# Substitutions in a minibinder against Glycosyltransferase 2-like

The target is Glycosyltransferase 2-like.

Target sequence: MNTLVCPLVYGTRPLNIIHSNLENAGFPFNVKFINTEGIANALNEGIDEFKEGDYQAIAFLANDIIEPKDWLIKKLIALEKYENAGIVASPIDFERLIPNNEHIISNWIIRKEVIDAVGYFNESMFPYGPIDLDYCERVWIAGFKTFYATNYLAKHIGSHAEGNEYGYDKKEMVNKFWGQFTQDIQAYKNGTKNIKL

Starting binder sequence: MKISKEVANGIKYDLVYKFGYTPEEVEKMSDKELLKALYKSYKKVGERLLKEGIVKSEEEVNEYVADIFAEFGDEALEKLEEVAQ

The two are predicted to dock like this:
């Protein structure tokens, strides 16, 4: 599967985690570093690059998540193995033993067919918000499922300076956009808003 | 039992994200119900960590849950003892 890997490098965190993850992917890939403020905007820059190439999957890497060895090949296998898998993500809390369709956070790999069906992340939630929940809801309406990888555990190391590192408070941003998020998912479900952004 | 809208929406986000709640379910919940759901959800995670040997005692499970509540804010942490009963 021809894969684009997009490390997200906006901010001042050293890149040693990203470089280590790239070395330990365990499968061939093309790489595009994304240095863009706003999480949805950064992910969408990756999607723009994805659309310009002949890729079948796109994988994102945050600069504060350490992936296990062979993480890319493990996620690619999961995309093929799990029923109707559109997205596979890195669990950072505990290992999953069974694949389960659920809202997902952290480092995603997204198959081409999902991007064709639902397009972009919602950039109106800037610089942060429940853009990932919004995307999952649209992915589900399109007929795909979202999973954490099973027998897999990544390590999240960046939350001690949460919000202050980027000049915003994540809880405040979630609160700011929560109403928009809940209205939008109702609009997707009743067909008054297009799931492809 | 009351918490600020910011803390409540933070809890709703986490419940949807990690614990299989739907947005519709959390929007219908009172502040008390949100705090109880948060407690039950992370208590189960803590008990799993104990069973797996990552956490060594029930006291450490309780500390884990308290640390989680503190991350949502002092308002949530102050309510922990009440919702744990």
């Amino acid at each position: 599967m021809n894969t684009l890997v997009c490390p997200l490098v906006y901010g001042t965190r050293p890149l040693n985690i990203i470089h280590s993850n790239l070395e330990n992917a365990g499968f061939p890939f093309n790489v595009k570093f994304i240095n863009t403020e706003g999480i949805a905007n950064a992910l969408n820059e990756g999607i723009d690059e994805f659309k310009e190439g002949d890729y079948q999957a796109i994988a994102f890497l945050a600069n504060d998540i350490i992936e296990p060895k062979d993480w890319l090949i493990k996620k690619l296998i999961a995309l093929e193995k799990y029923e109707n898998a559109g997205i596979v993500a890195s669990p950072i809390d505990f290992e999953r033993l069974i694949p389960n369709n659920e809202h997902i956070i952290s480092n995603w790999i997204i198959r081409k067919e999902v991007i064709d069906a639902v397009g972009y992340f919602n950039e109106s939630m800037f610089p942060y918000g429940p853009i990932d929940l919004d995307y999952c809801e649209r992915v589900w309406i399109a007929g795909f499922k979202t999973f954490y990888a099973t027998n897999y555990l990544a390590k999240h190391i960046g939350s001690h300076a949460e919000g202050n590192e980027y000049g915003y408070d994540k809880k405040e941003m979630v609160n700011k956009f929560w109403g928009q998020f809940t209205q939008d998912i109702q609009a997707y479900k009743n067909g008054t808003k297009n799931i492809k952004l | 039992m009351k918490i600020s809208k910011e803390v409540a929406n933070g809890i709703k986000y986490d419940l949807v994200y990690k614990f299989g709640y739907t947005p519709e379910e959390v929007e219908k919940m009172s502040d008390k119900e949100l705090l109880k759901a948060l407690y039950k959800s992370y208590k189960k995670v803590g008990e799993r960590l104990l069973k797996e040997g990552i956490v060594k005692s029930e006291e450490e499970v309780n500390e884990y849950v308290a640390d989680i509540f503190a991350e949502f804010g002092d308002e949530a942490l102050e309510k922990l003892e009440e919702v744990a009963q």

All structures and binding effects described here are computed predictions that experiments would still have to confirm.

## Design 1: E6D

E6D ranked far worse than the starting design. In the binder's first helix, E6 had rested against target N175, near the similarly charged D169. With aspartate, no reliable binding arrangement was predicted. Aspartate keeps the charge but offers less aliphatic surface and favors helices less, and either difference may have mattered.

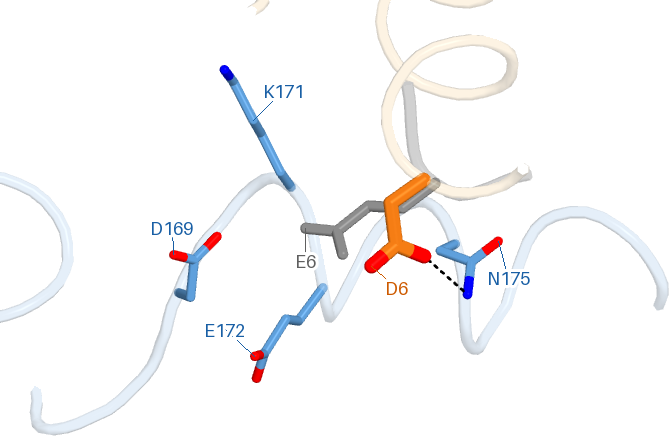
E6D beside target D169, K171, E172 and N175, with the old side chain gray, the new one orange and target residues blue. Throughout, dashed lines are the polar contacts of just the one model drawn; some don't hold up in repeat predictions, and the text doesn't count them.

## Design 2: Y17H

Y17H ranked better than the start and became the running best. Y17, also in the first helix, had lain against target I105, D132 and L133 and hydrogen-bonded to D132. Histidine preserved that bond and the contacts with I105 and L133, but no longer pressed against D132. A smaller polar ring may sit more comfortably where hydrophobic side chains border an acid.

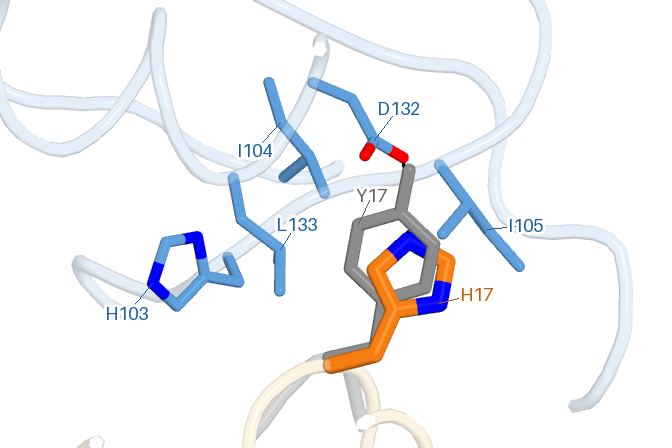
Y17H with target H103, I104, I105, D132 and L133.

## Design 3: V16M

V16M ranked about level with the running best and was not kept. In the first helix, V16 touched target H103 and L133, and the longer methionine also reached W178 and F181. Binder Y13 gained contact with target I105 and D132, including a hydrogen bond to the latter. However, binder P23 lost target F181, and binder R48 lost target F94. The gains and losses may have cancelled.

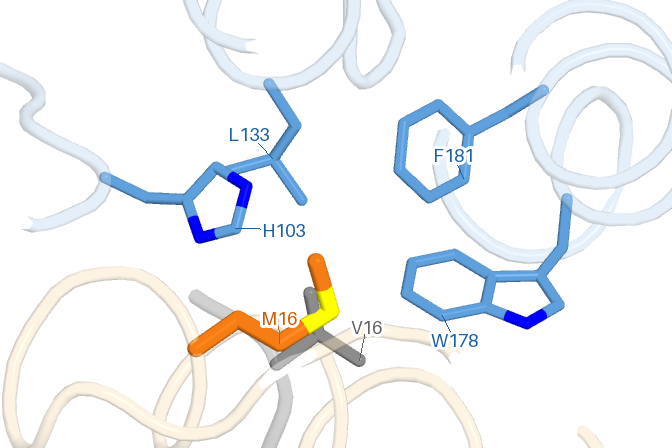
V16M with target H103, L133, W178 and F181.

## Design 4: E6D

Tried on the binder carrying Y17H, E6D ranked far worse than the running best. Here glutamate touched target K171 and N175, while aspartate touched only N175. The shorter side chain was no longer close to target D169, but any relief from repulsion apparently did not make up for its drawbacks.

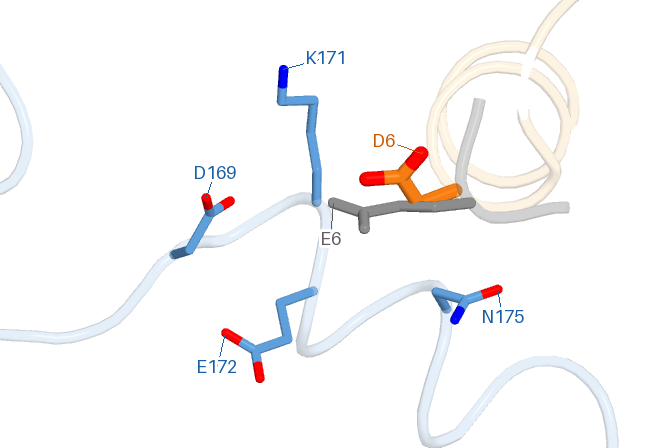
E6D with target D169, K171, E172 and N175.

## Design 5: Y13R

With Y13R, the binder ranked worse than the running best. Y13 projected from the first helix to hydrogen-bond with target Y128 and nestle against P130, L133, V174 and W178. Arginine retained the bond, stayed against V174 and W178, and formed a salt bridge with target D132, but it lost P130 and L133.

Elsewhere, binder E6 picked up target E172, and the backbone of binder V16 hydrogen-bonded to target H103. The decline despite these additions suggests that a broad ring suits this largely hydrophobic site better than a flexible, charged chain.

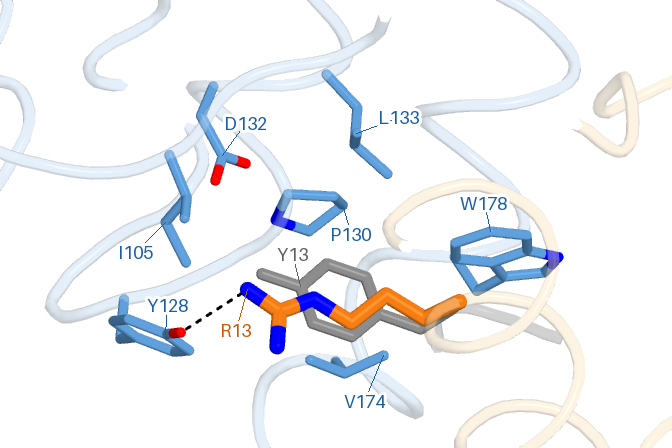
Y13R with target I105, Y128, P130, D132, L133, V174 and W178.

## Design 6: L49K

L49K ranked better and was carried forward with Y17H as the new running best. L49, in the binder's third helix, had leaned on target F94, whereas lysine made no consistent contact with the target. The contacts therefore do not explain the gain. One possibility is that this position is exposed enough to prefer a charged side chain.

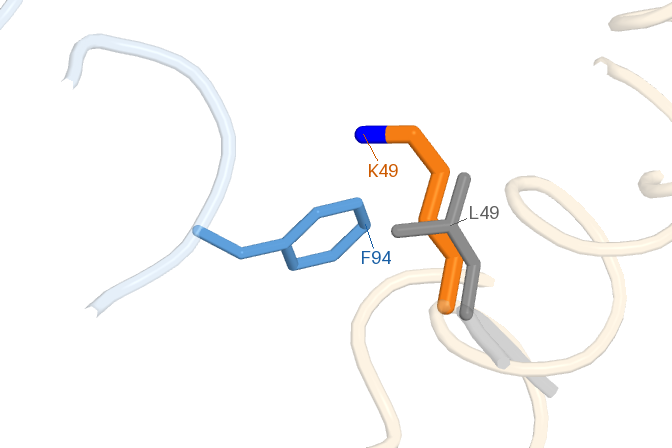
L49K with target F94.

## Design 7: P23K

A far worse ranking followed P23K. In the second helix, P23 had fitted against target F181 and I185. Lysine found no lasting partner, and the binder settled on the target differently. Proline's compact, nonpolar ring probably suits this hydrophobic patch, and its restraint on the backbone may also help shape the start of the helix.

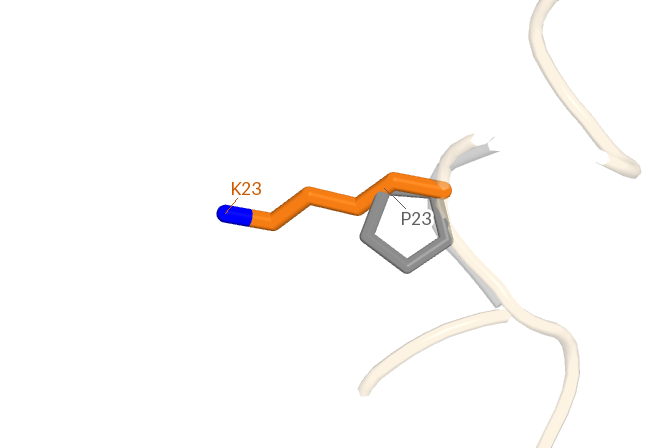
P23K with the old binder overlaid on the new pose, and no target residue near enough to be drawn.

## Design 8: R48I

R48I ranked worse than the running best. Both arginine and isoleucine at this third-helix position touched target F94, so the contacts leave the decline unexplained. Arginine can lay its long chain or flat, charged end against an aromatic ring while remaining partly in water, which a short hydrophobic branch may imitate poorly.

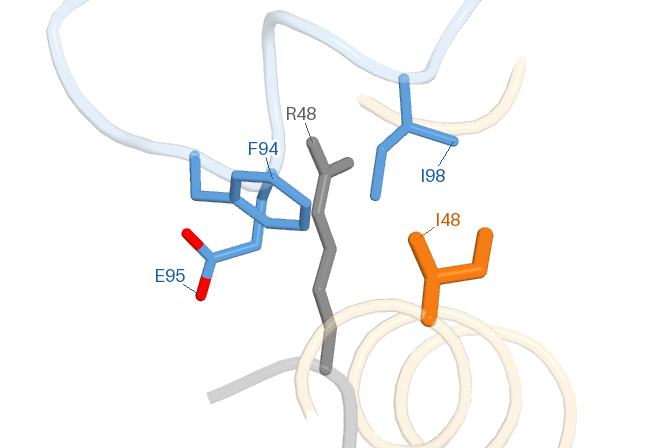
R48I with target F94, E95 and I98.

## Design 9: N9P

The binder carrying N9P ranked far worse. N9 had hydrogen-bonded to target N175 and rested on W178, and with proline no dependable complex emerged. Proline lacks both asparagine's side-chain amide and the backbone NH that a helix needs. It probably removed the bond and distorted the first helix, which carries much of the interface.

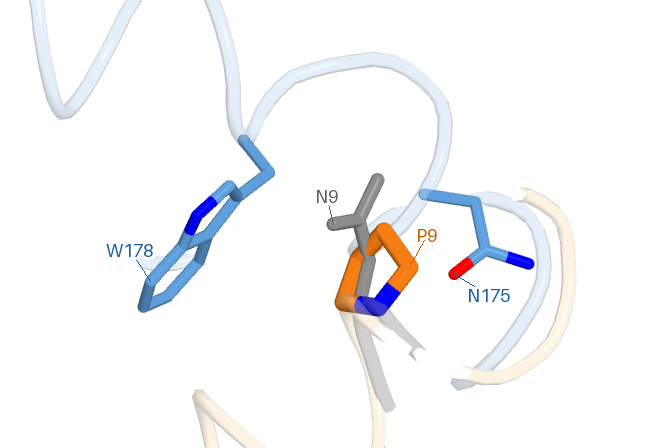
N9P with target N175 and W178.

## Design 10: V16I

V16I left the ranking essentially unchanged, and valine stayed. Isoleucine kept valine's contacts with target H103 and L133 and added W178. Binder E6 gained target K171 and E172, and binder Y13 hydrogen-bonded to target D132.

Against that, binder R48 lost target F94, binder E24 lost its hydrogen bond to target Q186, and a backbone hydrogen bond between binder E71 and target K171 disappeared. As with methionine, extra bulk seemed to redistribute contacts without improving the overall fit.

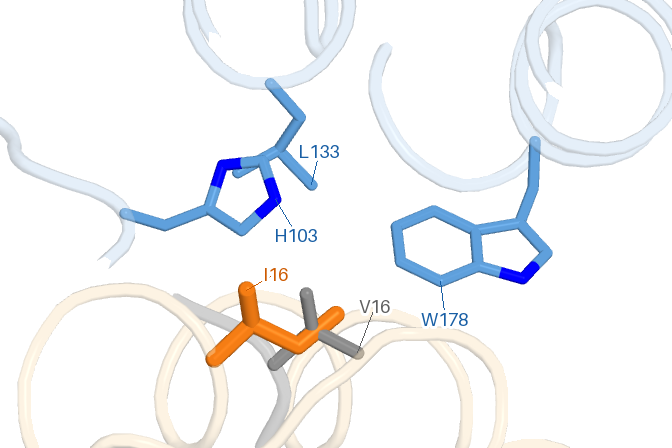
V16I with target H103, L133 and W178.

## Design 11: P23W

P23W ranked far worse than the running best. Proline's contacts with target F181 and I185 gave way to a prediction with no well-defined placement of the binder. Tryptophan is hydrophobic, so taken with the lysine result, this suggests a need for small size or proline's backbone geometry rather than hydrophobicity alone.

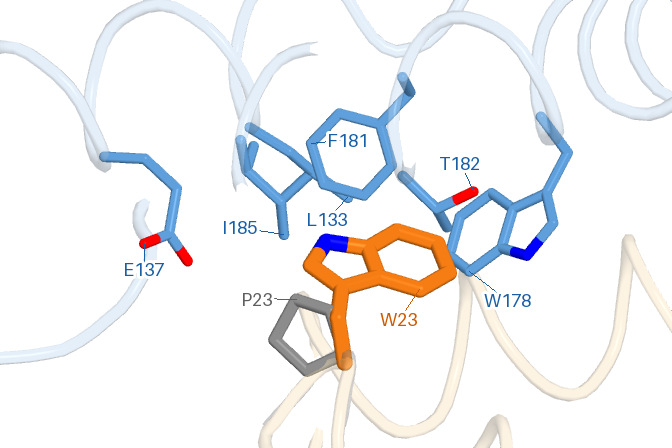
P23W overlaid on the earlier design's pose, with target L133, E137, W178, F181, T182 and I185.

## Design 12: E27K

After E27K, the binder ranked far worse. From the second helix, E27 had hydrogen-bonded to target W178 and touched T182, but the lysine variant could not be placed reliably. Glutamate can accept a hydrogen bond from tryptophan's ring NH, and lysine's side chain cannot. Losing that acceptor is a plausible cause, though the charge reversal may also have contributed.

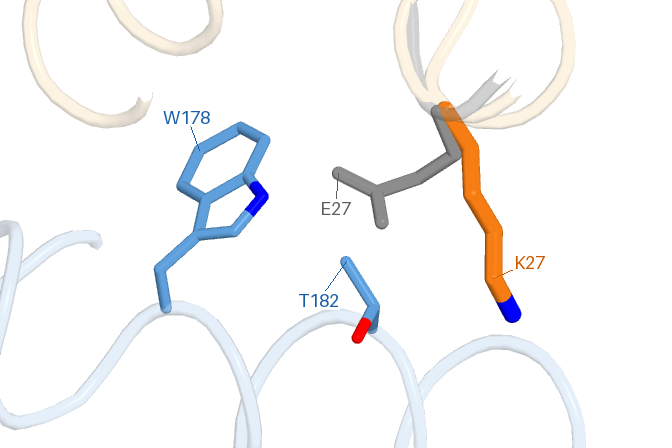
E27K overlaid on the earlier design's pose, with target W178 and T182.

## Design 13: E6D

On the binder carrying Y17H+L49K, E6D again ranked far worse. Glutamate had touched target N175 and lain near D169. Aspartate kept the N175 contact, added a hydrogen bond to it and was no longer close to D169. These seemingly helpful changes do not account for the result, which may instead reflect aspartate's poor fit within a helix.

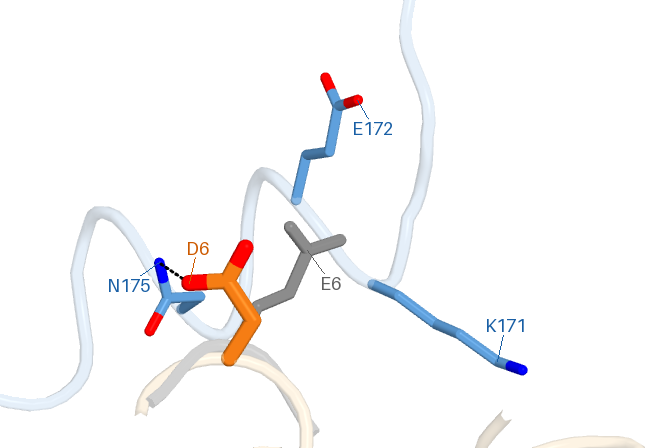
E6D with target K171, E172 and N175.

## Design 14: Y13V

Y13V ranked far worse than the running best. Tyrosine had hydrogen-bonded to target Y128 and filled the space among P130, L133, V174 and W178, whereas valine yielded no trustworthy binding arrangement. Valine is short and has no hydroxyl. Arginine, with its reach and hydrogen-bonding ability, had cost less, suggesting that those properties matter here along with the ring.

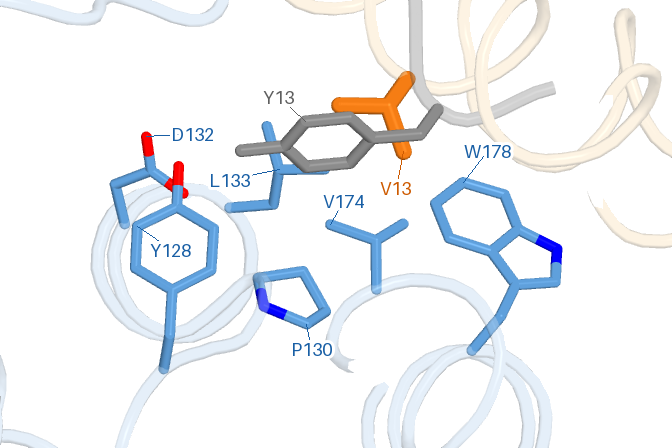
Y13V with target Y128, P130, D132, L133, V174 and W178.

## Design 15: H17F

Making H17F gave a binder that ranked far worse. Phenylalanine stayed against target I105 and L133 but lost histidine's contact and hydrogen bond with D132. Binder Y13 took up a hydrogen bond to that aspartate, and binder E6 gained target K171, without rescuing the design. A wholly nonpolar ring is probably a poor neighbor for the charge of D132.

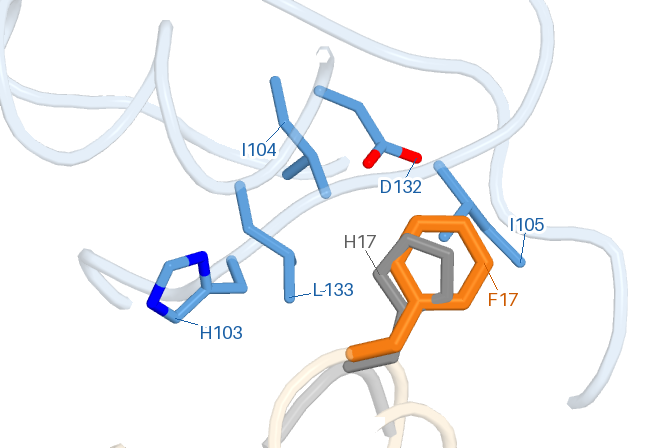
H17F with target H103, I104, I105, D132 and L133.

## Design 16: H17R

H17R ranked better and became the running best, with L49K retained. Arginine touched target I105 and L133 but gave up histidine's contact and hydrogen bond with D132. Binder Y13 now lay against D132 and hydrogen-bonded to it, while binder E6 gained target K171.

This pattern closely resembled the phenylalanine variant's, so contacts alone cannot explain the opposite outcomes, and a direct bond from position 17 to D132 was evidently dispensable. Arginine's positive charge may complement the aspartate at a distance while its aliphatic stem covers the hydrophobic residues.

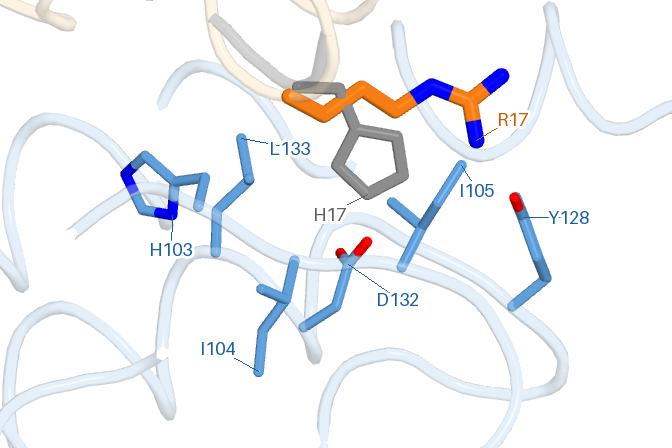
H17R with target H103, I104, I105, Y128, D132 and L133.

## Design 17: E6I

E6I ranked about the same as the running best and was not adopted. Glutamate had touched target K171, E172 and N175, close to D169. Isoleucine kept K171 and N175, lost E172 and removed the clash of like charges. Position 6 thus did not appear to need a negative charge. The aliphatic surface of glutamate and isoleucine, or their greater compatibility with a helix, may be what aspartate lacked.

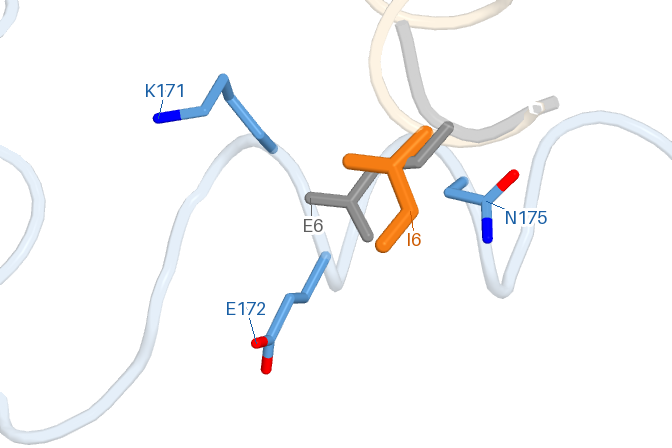
E6I with target K171, E172 and N175.

## The overall best design

The best design carried Y17R+L49K, with arginine reached by way of histidine. It ranked far better than the start, and its interface was predicted with confidence.

Final binder sequence: MKISKEVANGIKYDLVRKFGYTPEEVEKMSDKELLKALYKSYKKVGERKLKEGIVKSEEEVNEYVADIFAEFGDEALEKLEEVAQ

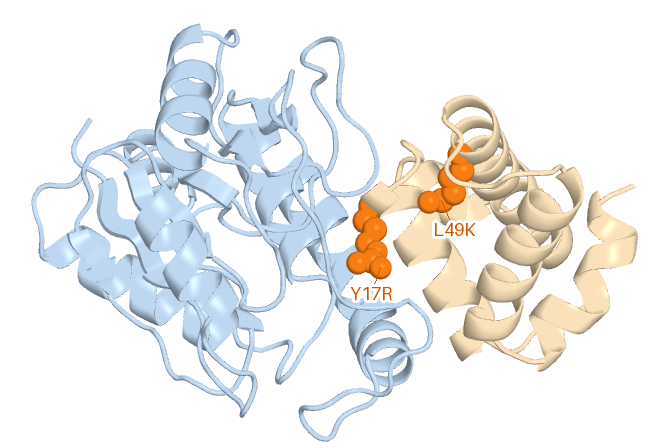
The whole final complex, with the target pale blue, the binder pale orange and side chains that differ from the start as orange spheres.

## What this target wants from a binder

The predictions favor an interface carried by the binder's first two helices. Target W178 is central, contacted by binder N9, K12, Y13 and E27. Position 13 does best with tyrosine, which covers a hydrophobic patch and hydrogen-bonds to target Y128 and D132. Position 17 favors a polar side chain, preferably arginine, that can also lie against target I105 and L133. Valine suffices at 16, and position 6 accepts glutamate or isoleucine.

In the second helix, the predictions favor proline at 23 against target F181 and I185, and glutamate at 27 as an acceptor for W178. Binder E24 pairs with target Q186 and K189, and fourth-helix I68 and E71 meet target H160, though these positions were never varied. Near target F94, arginine is preferred to isoleucine at binder position 48, and lysine to leucine at 49.

The changes predicted to cost most are aspartate at 6, proline at 9, valine at 13, phenylalanine at 17, lysine or tryptophan at 23, and lysine at 27. Extra contacts alone did not reliably improve a design, and side chains suited to both the neighboring target chemistry and their own helix appear the safer choice.